Researcher: The target is a C-type lysozyme inhibitor domain-containing protein from Fluviicola: MKKNVLALLSILFLFSCGNNDSVFKKNRNMEFNCENDFKVHFKESTTITNSDSTTTISVSVKSKNLNEEYIMQQVRAASGVKYATKDGKFIFWEHQGEFSFGTEDSTYCLCE

The starting nanobody, numbered sequentially along its chain, is: EVQLVESGGGLVQAGGSLRLSCVASGISLANGFNAWYRQPPGNERDWVATILGSTTWYADSVKGRFTVSRDNAKNTLYLQMNSLEPEDTATYYCWDLDNRIWGQGTLVTVSS

Modelled complex:
């Protein structure tokens, strides 16, 4: 009687952990005040459906004359974490606790 | 010395095919972010295609006609260009994001 109920509860917990409907979402948001009055909002959204994982990274940049959203991918870096647009033109890079935004040729601003 | 060297450009008739190569020295292209750009005569440099790891992206104007690939054993990036049009006439450059270096370019001329 009691053993059978405990065994069933243990089985139910295992099935609950496995979730057959398995759509899991994780969001990571960071906001930065940067040099030259730039404001940057980093958003990473991860959706896991069954065995597939999709991550979308957007970097929204606002200044006096700029109000743009960039879709980015994490890319290889010797140190830190680097994100780039698909064409490689715009880069958002974390290195030693400092973030920067810029292009393939120039850094526009450092961020806290 | 670190360099990227493009080759395989030339004169080709519209509807034809051409394969460009970009050989890297002093760095490894394996699993990296590499791209092809082109500069039509008298115009700005335009993005063509990117490979990151095994994932590829293409500008709308070349999608379905061009294919970017990488041979890790030869440390070489390729651009296969099919169904060439006169508007594809340009100097083609390869790009390595990790080291932020460009090749010197190879000229492709597509005649009517």
């Amino acid at each position: 009687m009691k053993k059978n109920v405990l065994a069933l509860l243990s089985i139910l917990f295992l099935f609950s952990c496995g979730n057959n409907d398995s759509v899991f979402k994780k969001n990571r948001n960071m906001e930065f005040n940067c040099e030259n009055d730039f404001k940057v909002h980093f958003k990473e959204s991860t959706t896991i459906t069954n065995s597939d994982s999709t991550t979308t990274i957007s970097v929204s940049v606002k200044s006096k004359n700029l109000n743009e959203e960039y879709i980015m991918q994490q890319v290889r870096a010797a140190s830190g974490v680097k994100y780039a647009t698909k064409d490689g033109k715009f880069i958002f890079w974390e290195h030693q606790g400092e973030f920067s935004f810029g292009t393939e040729d120039s850094t526009y601003c450092l961020c806290e | 010395e670190v360099q990227l060297v493009e080759s395989g450009g030339g004169l080709v008739q519209a509807g034809g095919s051409l394969r460009l190569s970009c050989v890297a020295s002093g760095i490894s292209l394996a699993n990296g972010f590499n791209a092809w750009y082109r500069q039509p005569p008298g115009n700005e440099r335009d993005w063509v295609a990117t490979i990151l790891g095994s994932t590829t992206w293409y500008a709308d104007s070349v999608k379905g006609r061009f294919t970017v690939s990488r041979d890790n054993a030869k440390n070489t990036l390729y651009l296969q260009m099919n169904s060439l049009e006169p508007e594809d006439t340009a100097t083609y450059y390869c790009w390595d994001l990790d080291n932020r270096i460009w090749g010197q370019g190879t000229l492709v001329t597509v005649s009517s």

Modeller: All structures and effects on binding here are computed from predicted interfaces, not measured.

Researcher: Would Phe33Tyr + Trp57Tyr in the binder leave binding unaffected?

Modeller: No, predicted binding drops sharply. In the starting design, Phe33 in CDR1 rests against target Val75 and Lys86 to Gly88, and Trp57 in CDR2 against target Gln73 and Lys86. The mutant has no reliable pose. Either the added hydroxyl or the smaller ring could spoil that packing.

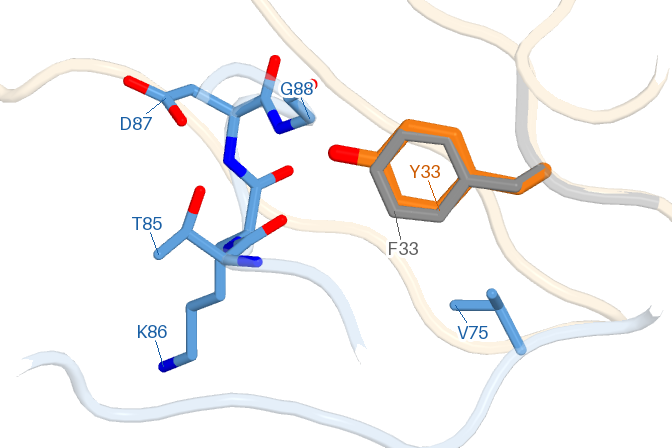
Phe33Tyr overlaid on the earlier pose near target Val75 and Thr85 to Gly88, with the old side chain gray, the new one orange and target residues blue. Dashes in these pictures mark polar contacts in a single prediction; the text follows the consensus of the predictions, so the two can differ.

Researcher: Is Asp98Gly affinity-enhancing, affinity-reducing or neutral?

Modeller: Strongly affinity-reducing, by prediction. Asp98 in CDR3 forms a salt bridge with target Arg76. Glycine removes that charge pairing, which may be why the binder's placement becomes uncertain.

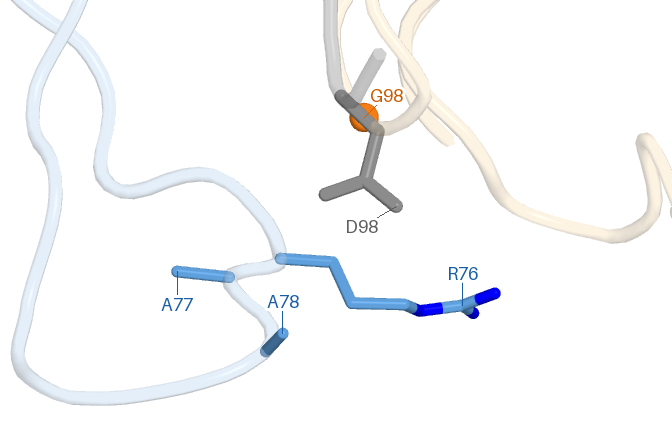
Asp98Gly beside target Arg76, Ala77 and Ala78.

Researcher: I only have budget for improvements. Does Gly32Ala qualify?

Modeller: It doesn't; predicted binding goes down. Gly32 in CDR1 only grazes target Arg76, and the mutant has no dependable pose, so contacts explain little. The loop may need glycine's backbone freedom.

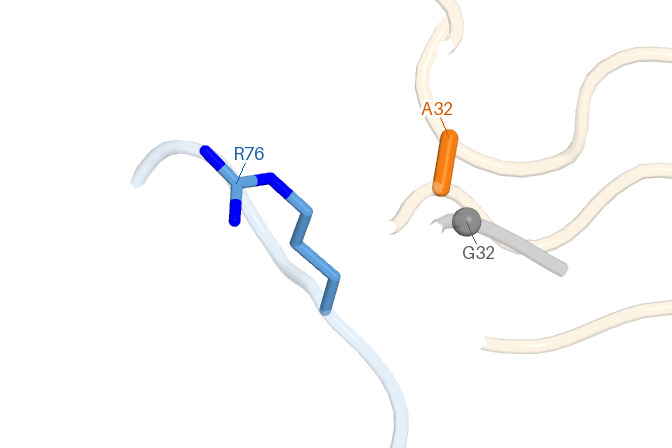
Gly32Ala beside target Arg76.

Researcher: Say whether Gly32Gln + Leu52Tyr raises binding.

Modeller: It doesn't; it lowers predicted binding greatly. Leu52 in CDR2 brushes target Gln73 to Val75, much as Gly32 brushes target Arg76. Both substitutions add bulk, but without a trustworthy pose, crowding is only a guess.

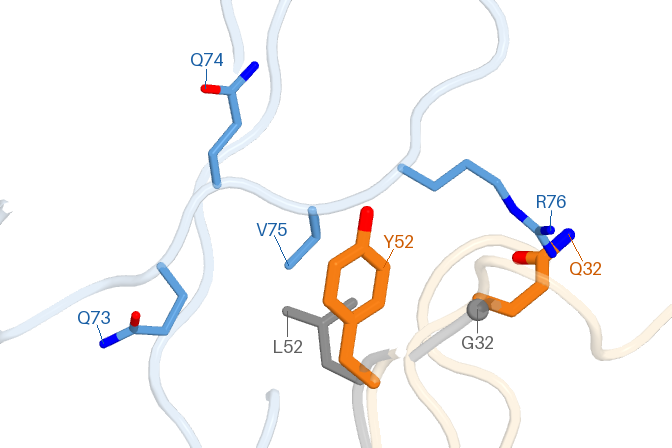
Gly32Gln + Leu52Tyr overlaid on the earlier pose near target Gln73 to Arg76.

Researcher: Tighter or looser after Ser28Leu + Thr50Ile?

Modeller: Much looser, as modelled. Ser28 in CDR1 has a backbone hydrogen bond to target Arg76, and Thr50 in CDR2 bonds to the backbone of target Lys86. The mutant cannot be placed reliably. Losing threonine's hydroxyl is a plausible cause, though neither substitution is isolated.

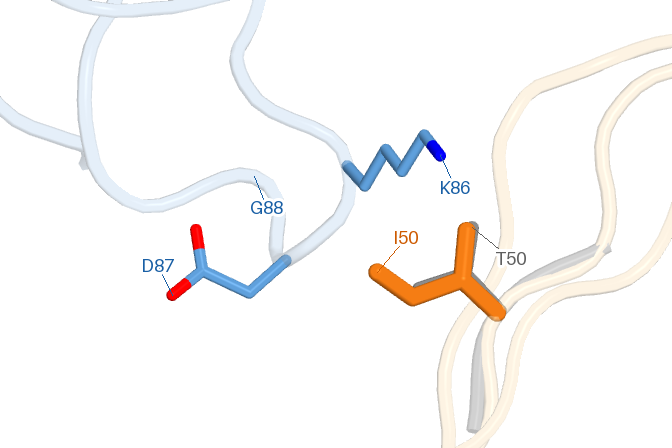
Thr50Ile overlaid on the earlier pose near target Lys86, Asp87 and Gly88.

Researcher: Quick question: does Gly32Gln + Trp57Ile bind better?

Modeller: No, it is predicted to bind far worse, with no settled pose. Isoleucine lacks the broad ring that lies against target Gln73 and Lys86, while glutamine again replaces the glycine near target Arg76. Either could be responsible.

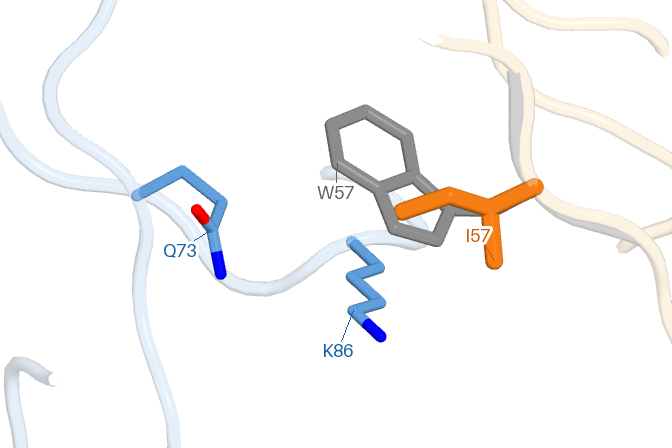
Trp57Ile overlaid on the earlier pose near target Gln73 and Lys86.

Researcher: Is it true that Gly32Asp leaves binding unaffected?

Modeller: No, binding is expected to drop. Aspartate could in principle pair with nearby target Arg76, but no credible pose supports that. Since alanine also loses, this position may favor having no side chain.

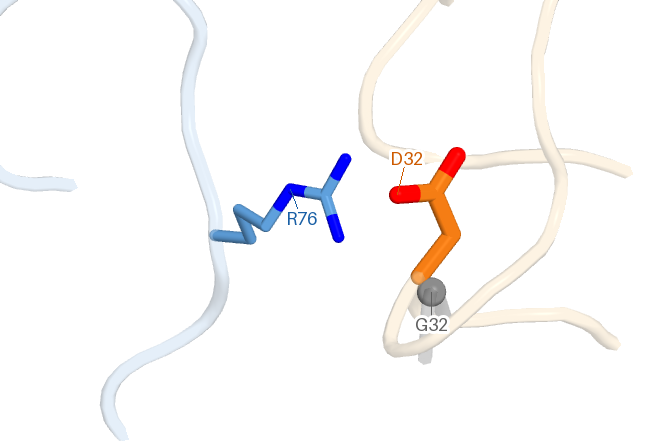
Gly32Asp beside target Arg76.

Researcher: How would you categorise Arg100Leu?

Modeller: Affinity-enhancing in the prediction, so it replaces the starting design as the running best. Arg100 in CDR3 lies against target Glu104 and hydrogen-bonds to the backbone of target Thr103 and Glu104, but puts positive charge near target Lys82. Leucine merely brushes target Glu104, and relief of repulsion may outweigh the lost bonds. Elsewhere, binder Trp102 gains a hydrogen bond to target Glu104, and binder Asp98 settles against target Arg76, although binder Ser28 loses its bond to that arginine.

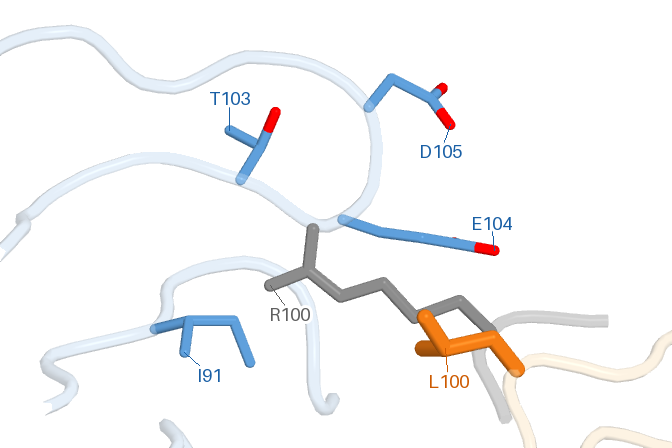
Arg100Leu beside target Ile91 and Thr103 to Asp105.

Researcher: Does Asp98Gly on this new background earn a place in my budget?

Modeller: It doesn't; computed binding goes down. The salt bridge and packing with target Arg76 give way to glancing contact with target Arg76 and Lys82. Binder Leu97 gains contact with target Gly88, apparently too little to compensate.

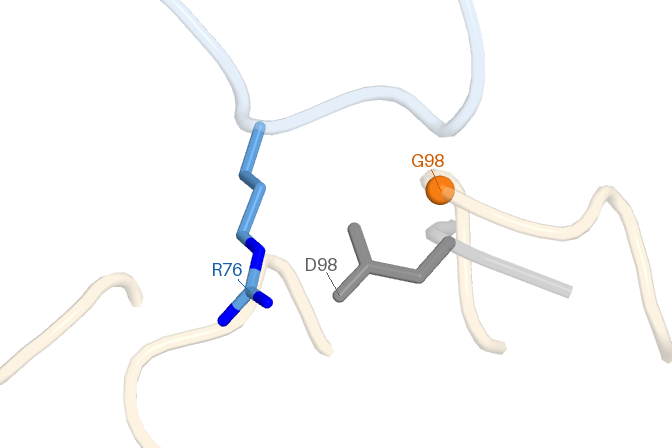
Asp98Gly beside target Arg76.

Researcher: Say whether Asp98Gly + Leu100Ser raises binding.

Modeller: It does, by prediction, and this mutant becomes the running best. Position 98 trades its salt bridge with target Arg76 for a backbone-to-backbone hydrogen bond with target Ala78. Where leucine grazes target Glu104, Ser100 instead hydrogen-bonds to target Lys82. Binder Leu97 adds packing against target Lys82 and Ala84, plus a backbone hydrogen bond to that lysine. Against this, binder Phe33 loses contact with target Asp87, and binder Trp102 its bond to target Glu104.

Asp98Gly alone loses on both earlier backgrounds, so serine makes the difference here, perhaps by helping a more flexible loop settle closer. Serine's effect without the glycine is unknown.

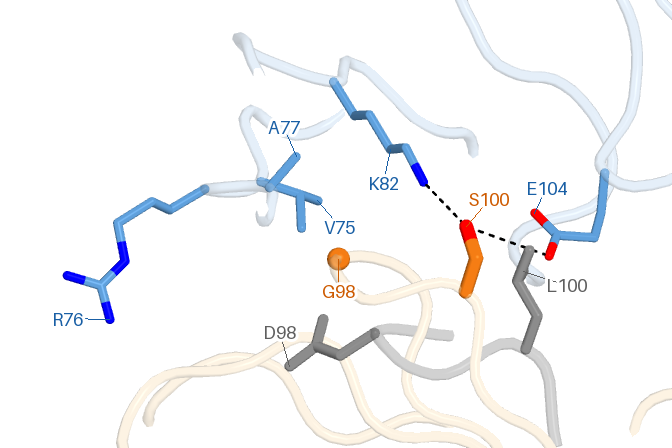
Asp98Gly + Leu100Ser beside target Val75 to Ala77, Lys82 and Glu104.

Researcher: Tighter or looser after Leu52Tyr + Ser100Val?

Modeller: Far looser in the prediction, and the pose is uncertain. In the running best, Leu52 sits against target Gln73. Tyrosine may fit poorly there, and valine lacks serine's hydroxyl for bonding to target Lys82.

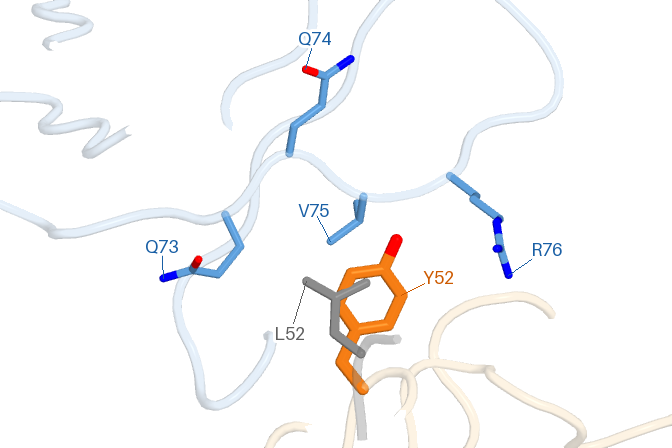
Leu52Tyr beside target Gln73 to Arg76.

Researcher: Does Trp57Tyr + Leu97Met make it bind better?

Modeller: No, modelled binding is far worse, with no reliable placement. Leu97 in CDR3 nestles among target Val75, Lys82, Ala84, Gly88 and Ile91. Methionine is also hydrophobic but differently shaped, while tyrosine offers target Gln73 and Lys86 a smaller ring. Their effects cannot be separated.

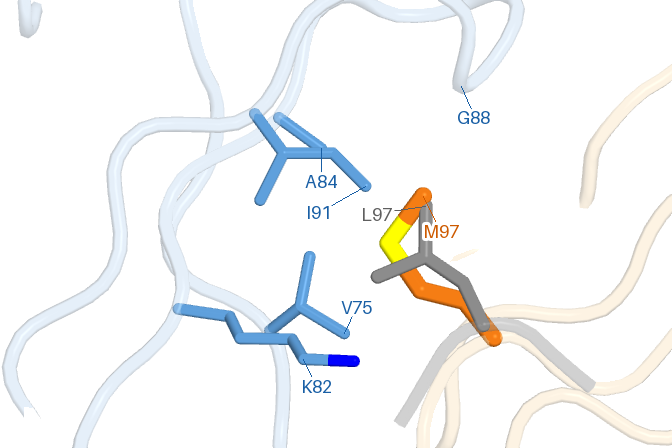
Leu97Met among target Val75, Lys82, Ala84, Gly88 and Ile91.

Researcher: Would Leu97Gln alone leave binding unaffected?

Modeller: No, predicted binding falls steeply, and no convincing pose remains. Leucine fills a largely nonpolar patch around target Val75, Ala84 and Ile91, where burying a polar amide is probably costly.

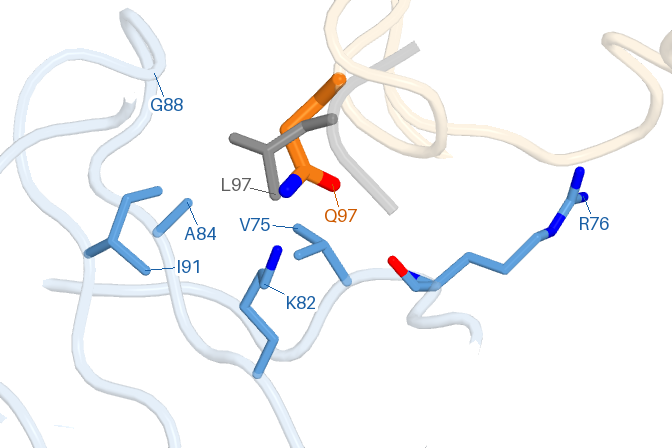
Leu97Gln near target Val75, Lys82, Ala84 and Ile91.

Researcher: Categorise Leu52His + Ser100Asp.

Modeller: Strongly affinity-reducing, as computed. His52 keeps the contact with target Gln73 and adds a hydrogen bond to the backbone of target Gln74. Asp100 loses serine's bond and scarcely reaches target Lys82, despite their opposite charges. That loss may matter, but the contacts don't fully explain so large a drop.

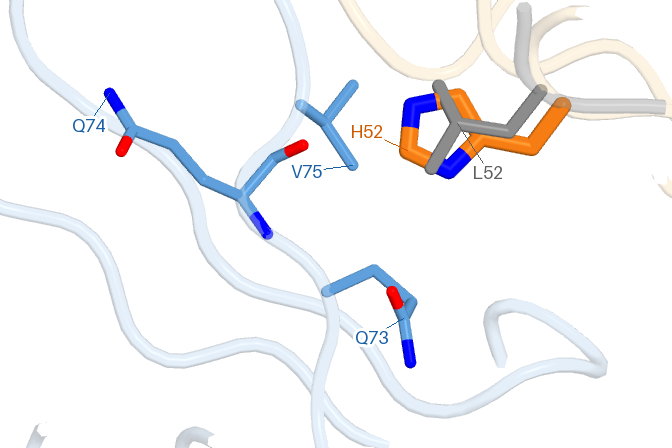
Leu52His beside target Gln73, Gln74 and Val75.

Researcher: Does Leu97His + Gly98Val qualify for my budget?

Modeller: It doesn't; expected binding goes far down, and placement is unreliable. Histidine brings polarity to leucine's nonpolar patch, and valine may disfavor the backbone shape that lets Gly98 bond to target Ala78. Either could contribute.

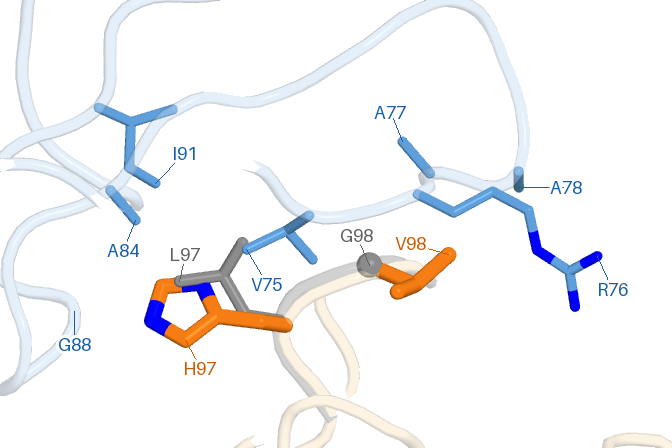
Leu97His + Gly98Val overlaid on the earlier pose near target Val75 to Ala78, Ala84 and Ile91.

Researcher: Say whether Leu52Ser + Leu97Glu raises binding.

Modeller: It doesn't; it lowers predicted binding greatly, leaving no dependable pose. Serine offers target Gln73 less surface, and glutamate would put a charge against target Val75 and Ile91. This fits the Leu97Gln result, though both substitutions may share the blame.

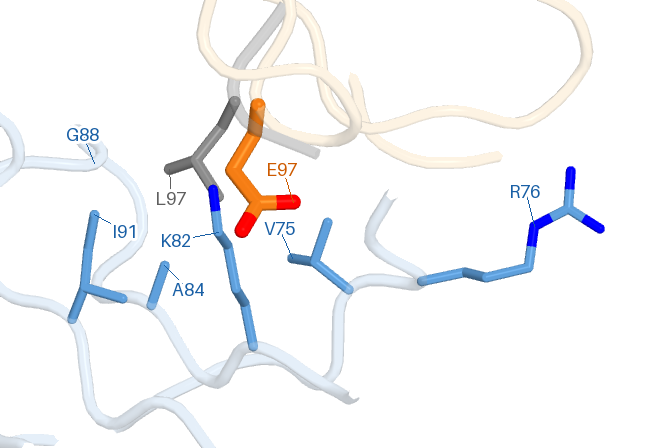
Leu97Glu near target Val75, Lys82, Ala84 and Ile91.

Researcher: Which design is best overall?

Modeller: The one carrying Asp98Gly + Arg100Ser relative to the start. It is predicted to bind far better than the starting design, with moderate confidence in its interface. Its sequence is: EVQLVESGGGLVQAGGSLRLSCVASGISLANGFNAWYRQPPGNERDWVATILGSTTWYADSVKGRFTVSRDNAKNTLYLQMNSLEPEDTATYYCWDLGNSIWGQGTLVTVSS

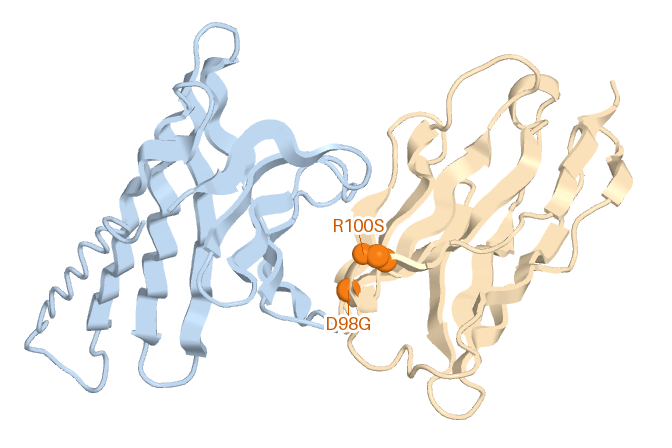
The final complex, with the target pale blue, the binder pale orange and Asp98Gly + Arg100Ser as orange spheres.

Researcher: What does this target want from a binder?

Modeller: The predictions favor leucine at binder position 97, filling the patch around target Val75, Ala84 and Ile91. Beside it, they favor Gly98 together with a small, neutral Ser100, hydrogen-bonding to target Ala78 and Lys82 respectively.

They also favor keeping the binder's aromatic Phe33 and Trp57 against target Lys86, Thr50's hydroxyl at that residue's backbone, and Leu52 against target Gln73, though this evidence comes only from paired substitutions. Other modelled contacts go untested: framework Tyr37 and Trp47 meet target Asp87, framework Arg45 pairs with target Asp105, and CDR3 Trp95 lies against target Gly88 and Glu104.

The predictions argue against polar or charged side chains at binder position 97, replacing Gly32, positive charge near target Lys82, and giving up the Asp98 salt bridge without compensating contacts.